# Editing a minibinder against ureidoglycolate hydrolase

The target is a bacterial ureidoglycolate hydrolase, or possibly one domain of it, and the binder is an 80-residue miniprotein.

Target sequence: MKTVHVQELSAEKFALYGTFADMLHAAGPHIGTDPIEFYRDMTTVYSPCASVGLSITKVYRRPLVIDTYKYHNTCAEAMLPLDGDTYIHVAPAGPADHVPYDEVEVFRVPKGTMVTLRPGVWHHGPFCVDTDSLQTLIILPERLYAYDCTVLTAPEADKLRIEA

Starting binder: SLDKYGNYDKLTPEQKVEFHDELMRVFVRVQAMENEDVAAHYGLTIKEFLAERAKNLEAMFKKKGFPFKQEIIDAEIAKV

Predicted starting complex, target first:
């Protein structure tokens, strides 16, 4: 089984997949001063619908083997791990009509860092790092999974192991 | 945009046809707006990239049983 090494988030390394922002240690442009500061537009989520859904993906500790992929063609997706660090797997929204297994990368996303994925970026359920379960806030257009979501399973030969 | 349709589950069959047609237009606009750097990474013009990505949308439409209309895709790409 081929391996993929975990990378730390950086703007350069993540540029093909999207953006990210540390929601627990807000910095940058803001409105107001002590006792109330508003850190505006730290990252953004494109939605073609007026209403967005706020959801939780709950995962349980499992072997660090990447075997499932999905993407959304008509919107961005935000992911915010609420109660632990996570590994996420991503691949570019490339022109191929199949999973680009040779382009899969894995990033460690700290608890409280929001990631916003470009439309078409391959990904799926995040992995636990140090906890037995993990709850990740998901922001997508309301009911997007009814009309713009398909989960694909990798063949055994194409499964990848995450190596910390 | 998809704003006027609200909750997908409550759409009539006629409204779903209109929704799926607009979804194809949204696809082209969103991919063109958000993924120009991704197209460049693969050495493609944005129009070439959109044409290839549309095959992914077609596969999803077929799997869900949505009518795919290449003429809508082609018309939107022409506007890019």
């Amino acid at each position: 089984m081929k391996t993929v090494h975990v990378q730390e988030l950086s703007a350069e390394k993540f540029a093909l997949y999207g953006t990210f922002a540390d929601m627990l240690h807000a910095a940058g442009p803001h409105i107001g001063t002590d006792p109330i500061e508003f850190y505006r537009d730290m990252t953004t989520v494109y939605s073609p619908c007026a209403s967005v859904g706020l959801s939780i993906t709950k995962v349980y500790r499992r072997p660090l083997v990447i075997d499932t992929y999905k993407y959304h063609n008509t919107c961005a997706e935000a992911m915010l791990p609420l109660d632990g660090d996570t590994y996420i797997h991503v691949a570019p929204a490339g022109p191929a009509d199949h999973v680009p297994y040779d382009e899969v990368e894995v990033f460690r996303v700290p608890k409280g860092t929001m990631v916003t994925l470009r439309p078409g970026v391959w990904h799926h359920g995040p992995f636990c790092v140090d906890t037995d379960s993990l709850q990740t806030l998901i922001i997508l257009p309301e009911r997007l999974y009814a009309y713009d979501c398909t989960v694909l399973t990798a063949p055994e030969a194409d499964k990848l192991r995450i190596e910390a | 945009s998809l704003d006027k349709y609200g909750n997908y589950d409550k759409l009539t069959p006629e409204q779903k046809v209109e929704f799926h047609d607009e979804l194809m237009r949204v696809f082209v606009r969103v991919q063109a707006m958000e993924n120009e750097d991704v197209a460049a990474h693969y050495g493609l013009t944005i129009k070439e990239f959109l044409a290839e990505r549309a095959k992914n949308l077609e596969a999803m439409f077929k799997k869900k049983g949505f009518p795919f209309k290449q003429e809508i895709i082609d018309a939107e790409i022409a506007k890019v």

The site consists mostly of loops, including target residues Y46–A50, N73–T74, P92–D97, R118–V121 and E142–C149. The binder meets them with two helices and nearby loops. Every structure and outcome here comes from computation, with nothing measured in the lab. Each mutant is compared with its parent, the best design so far.

## S1G/Q31N

Binder S1 grazes target P48, while Q31, in helix 1, hydrogen-bonds to the backbone of target N73. Is S1G/Q31N likely to hurt the interaction?

No, it is predicted to stay about the same, and the parent is kept. Both contacts survive, which suggests that the shorter amide can do the same job at position 31.

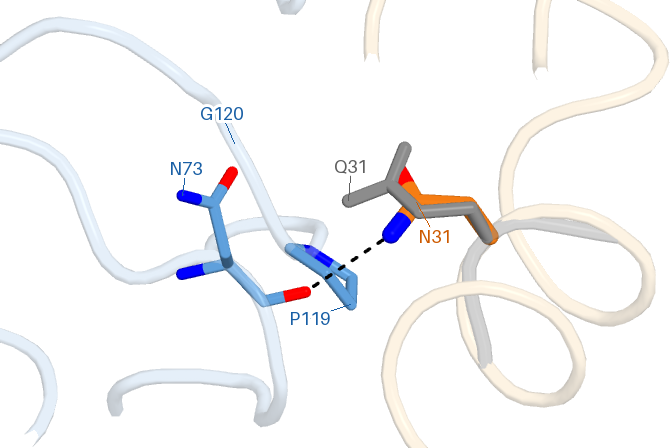
Q31N near target N73, P119 and G120, with the old side chain gray, the new one orange and target residues blue. In every panel, a dashed line is a polar contact in that particular model; the discussion ignores those that don't recur across predictions.

## M33R/N35L

In helix 1, M33 rests against target Y46, and N35 hydrogen-bonds to the backbone of target P119. Does M33R/N35L sacrifice binding strength?

No, predicted strength improves, and this mutant becomes the parent. R33 still lies against target Y46, while L35 trades the hydrogen bond for contact with target A93 and R118. Binder Q31 and H41 gain hydrogen bonds to target N73 and E103, respectively. Added nonpolar contact may help, but neither edit can be credited alone.

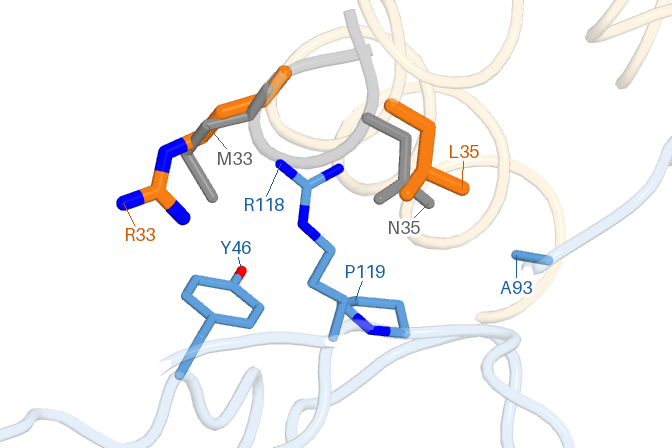
N35L and M33R with target Y46, A93, R118 and P119.

## D3L/D37E/R53V

Binder D3 hydrogen-bonds to the backbone of target A50, and D37 forms a salt bridge with target R118. R53, in helix 2, hydrogen-bonds to target N73 and the G94 backbone. Does D3L/D37E/R53V make the association less stable?

Yes, the modelled association is far less stable. L3 touches target C49 and A50, and E37 keeps the salt bridge, but V53 makes neither hydrogen bond. Valine lacks arginine's reach and donor groups, making it a plausible cause.

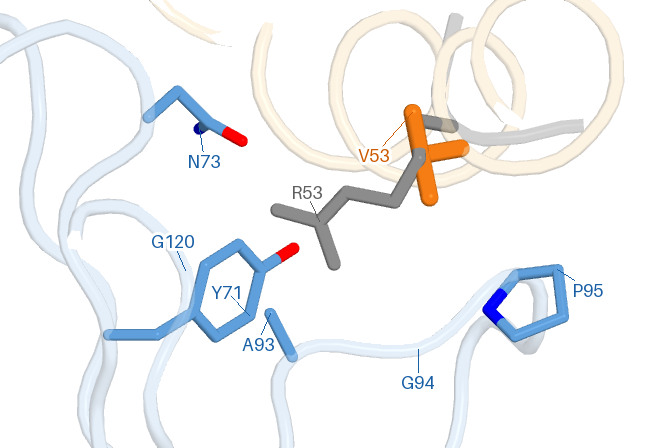
R53V with target N73, G94 and P95.

## F19Y/L35W/R53H

F19, in helix 1, lies against target Y147. L35 touches target A93 and R118, and R53 links target N73 and G94. Would you expect F19Y/L35W/R53H to hurt the interaction?

Yes, the predicted harm is large. W35 finds target P119 and G120, but Y19 only brushes target Y147, and H53 retains just its contact with target P95. Binder L2 also loses its hold. Histidine is probably too short to span the two loops, though the other edits may share the blame.

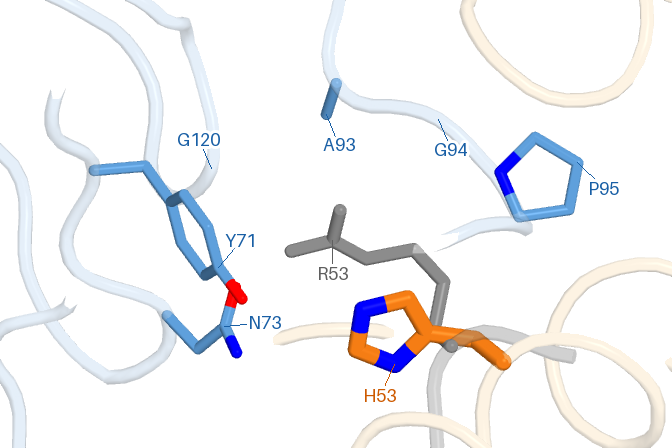
R53H with target N73, G94 and P95.

## F19Y/K63F

Binder F19 contacts target Y147, while K63, in helix 2, scarcely reaches target V151. Does F19Y/K63F cost binding strength?

Yes, predicted strength falls sharply. Y19 still meets target Y147 and F63 settles against target T150, so the local contacts do not explain the drop. Farther away, the backbone hydrogen bond between binder L2 and target P48 disappears.

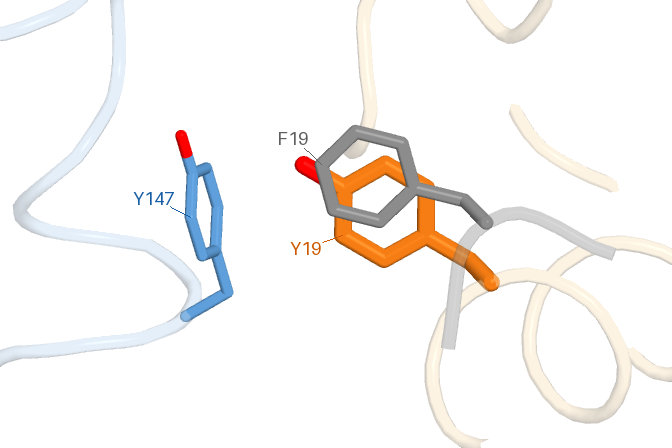
F19Y beside target Y147.

## L2M/R53Y/N56Y

Binder L2 sits against target P48 and C49. In helix 2, R53 links target N73 and G94, and N56 hydrogen-bonds to the backbone of target D97. Does L2M/R53Y/N56Y destabilize the complex?

Yes, it is predicted to be much less stable. M2 preserves the old contacts. Y53 hydrogen-bonds to target N73 but not G94, and Y56 spreads over target Y71, A96, D97 and W122 without the old hydrogen bond. The added aromatic surface may be poor compensation for lost bonds to the target's backbone.

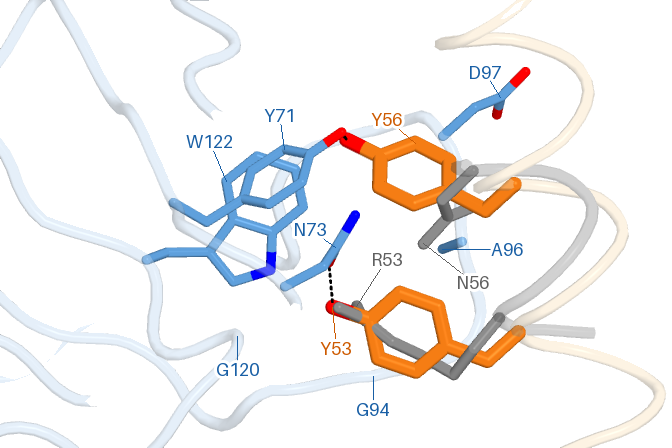
N56Y and R53Y with target Y71, N73, G94, A96, D97 and W122.

## R33Q/L35P

Binder R33 leans on target Y46, and L35 on target A93 and R118. Is R33Q/L35P likely to harm the interaction?

Yes, the prediction is far worse. Q33 keeps its contact, but P35 retains only target R118, and binder D9 loses its salt bridge to target R143. Proline has no backbone amide hydrogen to donate, so it may distort helix 1 and disturb distant contacts.

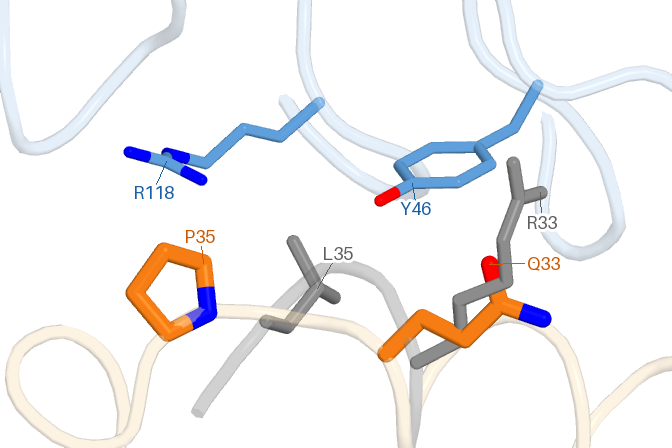
L35P and R33Q near target Y46 and R118, with the old binder laid onto the new pose.

## Y8F/D37N

Y8, in the binder's opening loop, rests on target A146 and Y147, while D37 pairs with target R118. Does Y8F/D37N give up binding strength?

Yes, computed binding is weaker. F8 only skims target A146, and N37 replaces the salt bridge with a hydrogen bond to the backbone of target A15. Either the lost charge pair or the looser aromatic contact could be responsible.

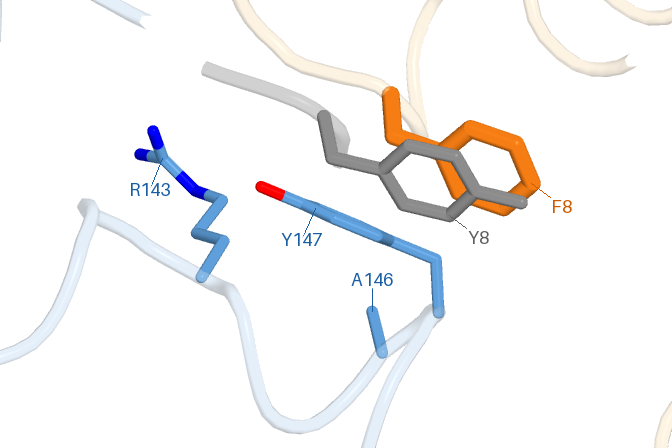
Y8F with target R143, A146 and Y147.

## N7D/V26T/F27N

Binder N7 hydrogen-bonds to target E142. In helix 1, V26 touches target P48 and T74, and F27 covers target N73. Does N7D/V26T/F27N loosen the association?

Yes, modelled stability drops greatly. D7 gains a salt bridge to target R143, T26 keeps its neighbours, and N27 hydrogen-bonds to target N73, but binder L2 comes away. Polar groups must shed water to bind, and the new bonds may not repay that cost.

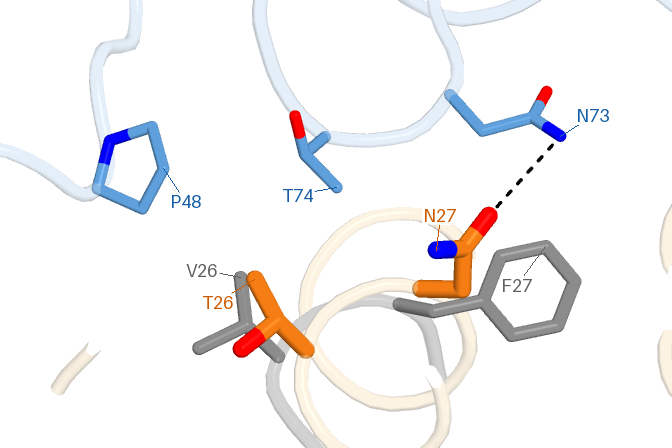
V26T and F27N with target P48, N73 and T74.

## D9Q/M60K/K63W

Binder D9 forms a salt bridge with target R143. In helix 2, M60 contacts target Y147, and K63 grazes target V151. Should we expect D9Q/M60K/K63W to hurt the interaction?

Yes, it is predicted to suffer. Q9 loses the salt bridge, K60 hydrogen-bonds to target T150, and W63 finds no lasting partner. Neither K60 nor binder K64 now rests on target Y147, a loss that probably adds to that of the charge pair.

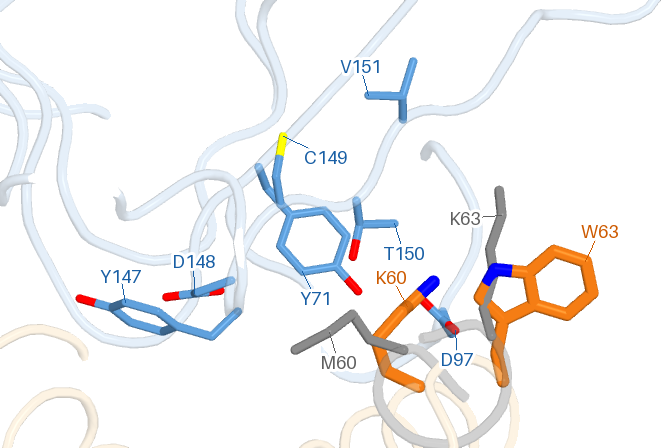
M60K and K63W with target Y147, D148, T150 and V151.

## L44V/F66Y

L44, in the loop between the binder's two helices, touches target P95, and F66, beyond helix 2, touches target Y147. Does L44V/F66Y sacrifice binding strength?

Yes, a great deal of predicted strength is lost. V44 makes no consistent contact, and Y66 merely brushes target A146 and Y147. Valine may be too short, and the added hydroxyl may keep the aromatic ring from seating, but the effects cannot be separated.

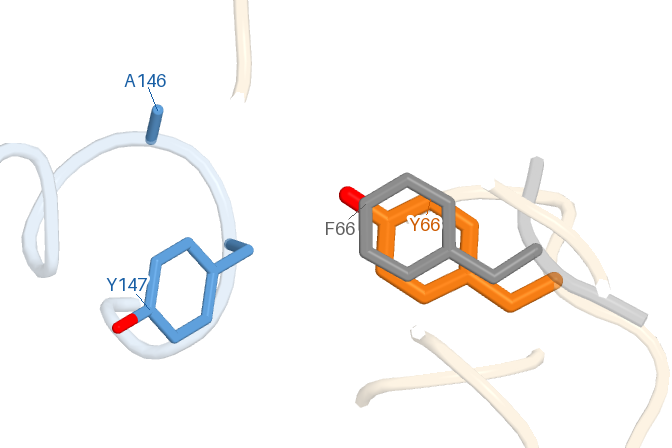
F66Y beside target A146 and Y147.

## V38F/H41K/L44M

In helix 1, V38 hardly reaches target L16, A93 and R118, while H41 touches target L16 and hydrogen-bonds to target E103. Binder L44 rests on target P95. Does V38F/H41K/L44M make the association less stable?

No, it is predicted to become more stable, and this mutant becomes the parent. F38 nestles among target L16, P92, A93, R118 and V121. K41 touches target P92 and forms a salt bridge with target E103, and M44 stays on target P95. Filling a largely nonpolar hollow and adding a charge pair plausibly outweigh the hydrogen bonds that binder Q31 loses, although no edit is tested alone.

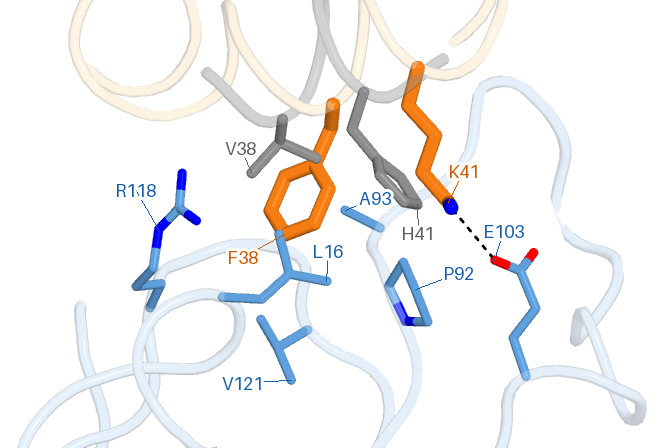
V38F and H41K with target L16, P92, A93, E103, R118 and V121.

## L2V/F19K/F49Q

Binder L2 holds target P48 and C49, F19 meets target Y147, and F49, in helix 2, covers target G94 and P95. Is L2V/F19K/F49Q likely to damage the interaction?

Yes, the predicted damage is severe. V2 has no stable contact and Q49 only skims its old partners, though K19 still lies along target Y147. Binder R53 also loses its hydrogen bond to target N73. All three edits remove nonpolar surface, which these patches seem to need.

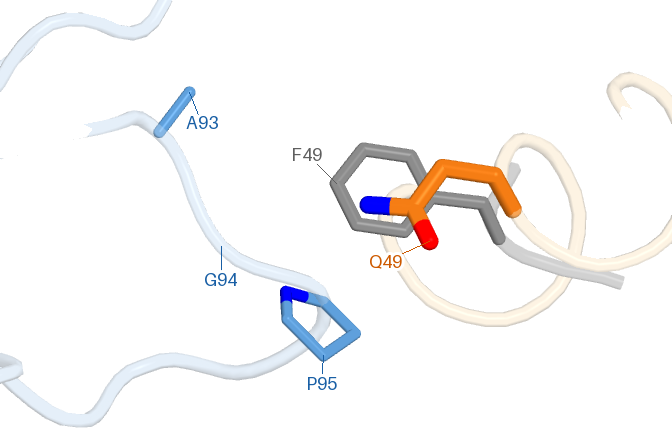
F49Q with target A93, G94 and P95.

## D9Y/F19W

Binder D9 pairs with target R143, and F19 sits against target Y147. Does D9Y/F19W cost binding strength?

Yes, binding is expected to weaken. Y9 touches target R143 and A146 but cannot form the salt bridge. W19 stays on target Y147, while binder Y8 loses that contact. The missing charge may matter, and the larger ring may also unsettle its neighbours.

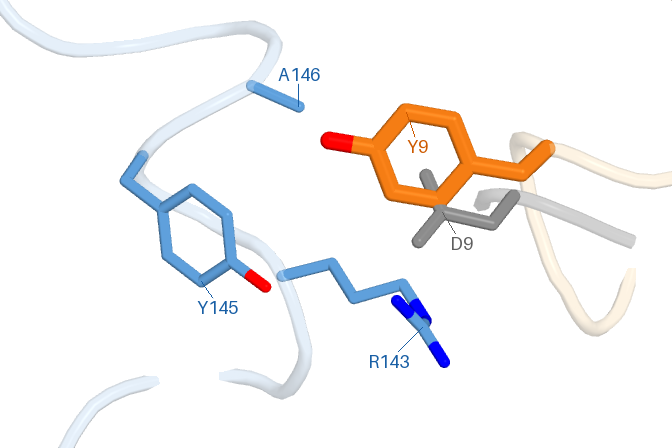
D9Y with target R143, Y145 and A146.

## V30S/R53H

V30, in helix 1, fits among target Y46, T74 and P119, and binder R53 links target N73 and G94. Does V30S/R53H destabilize the association?

Yes, computed stability falls steeply. S30 loses target P119, and H53 hydrogen-bonds to the backbone of target G94 but not to N73. Reduced nonpolar contact and a broken link between the loops are both plausible causes.

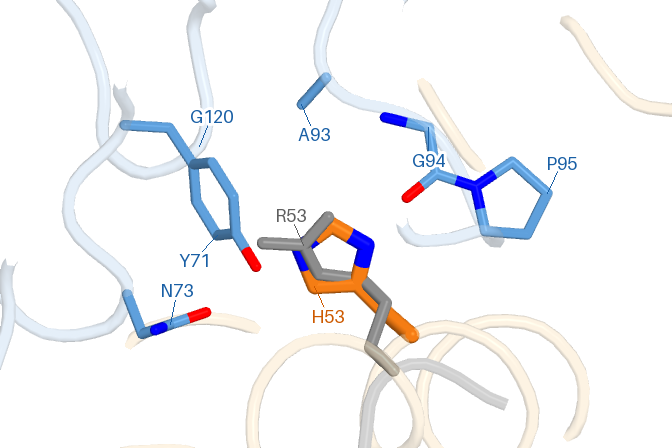
R53H with target Y71, N73, G94 and P95.

## What this target wants from a binder

The best design carries M33R/N35L and V38F/H41K/L44M. It is predicted to bind far better than the starting binder, with a confidently modelled interface.

Final binder: SLDKYGNYDKLTPEQKVEFHDELMRVFVRVQARELEDFAAKYGMTIKEFLAERAKNLEAMFKKKGFPFKQEIIDAEIAKV

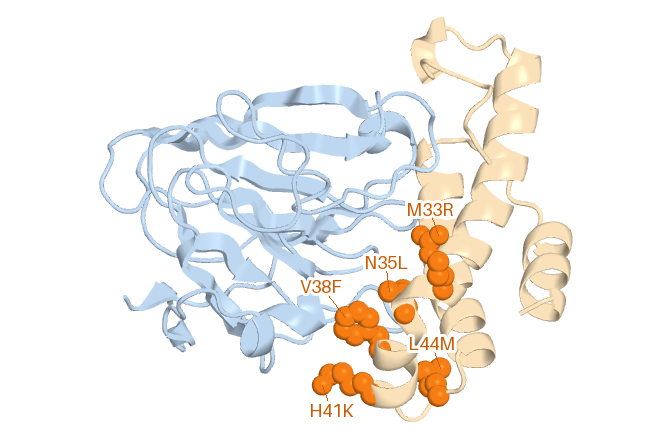
The whole final complex, with the target pale blue, the binder pale orange and side chains that differ from the start as orange spheres.

Because the edits come in groups, preferences at single positions remain inferences. The predictions favor nonpolar cover for the target's loops: binder L2 on target P48 and C49, V26 and V30 around target T74, F27 over target N73, and M44 and F49 on target P95. They also favor a large ring, binder F38, in the hollow by target L16 and V121, and binder Y8, F19 and F66 around target Y147.

Among polar contacts, they favor complementary charges, with binder D9, D37 and K41 facing target R143, R118 and E103, respectively. At binder position 53 they favor arginine, the only residue tried that hydrogen-bonds to both target N73 and G94. Nearby, the small amide of binder N56 bonds to target P95 and D97.

The predictions argue against replacing binder R53 or F19, since every mutant that does so fares worse. They also discourage neutralizing the salt bridges, putting proline in helix 1, and making the nonpolar contact residues shorter or more polar.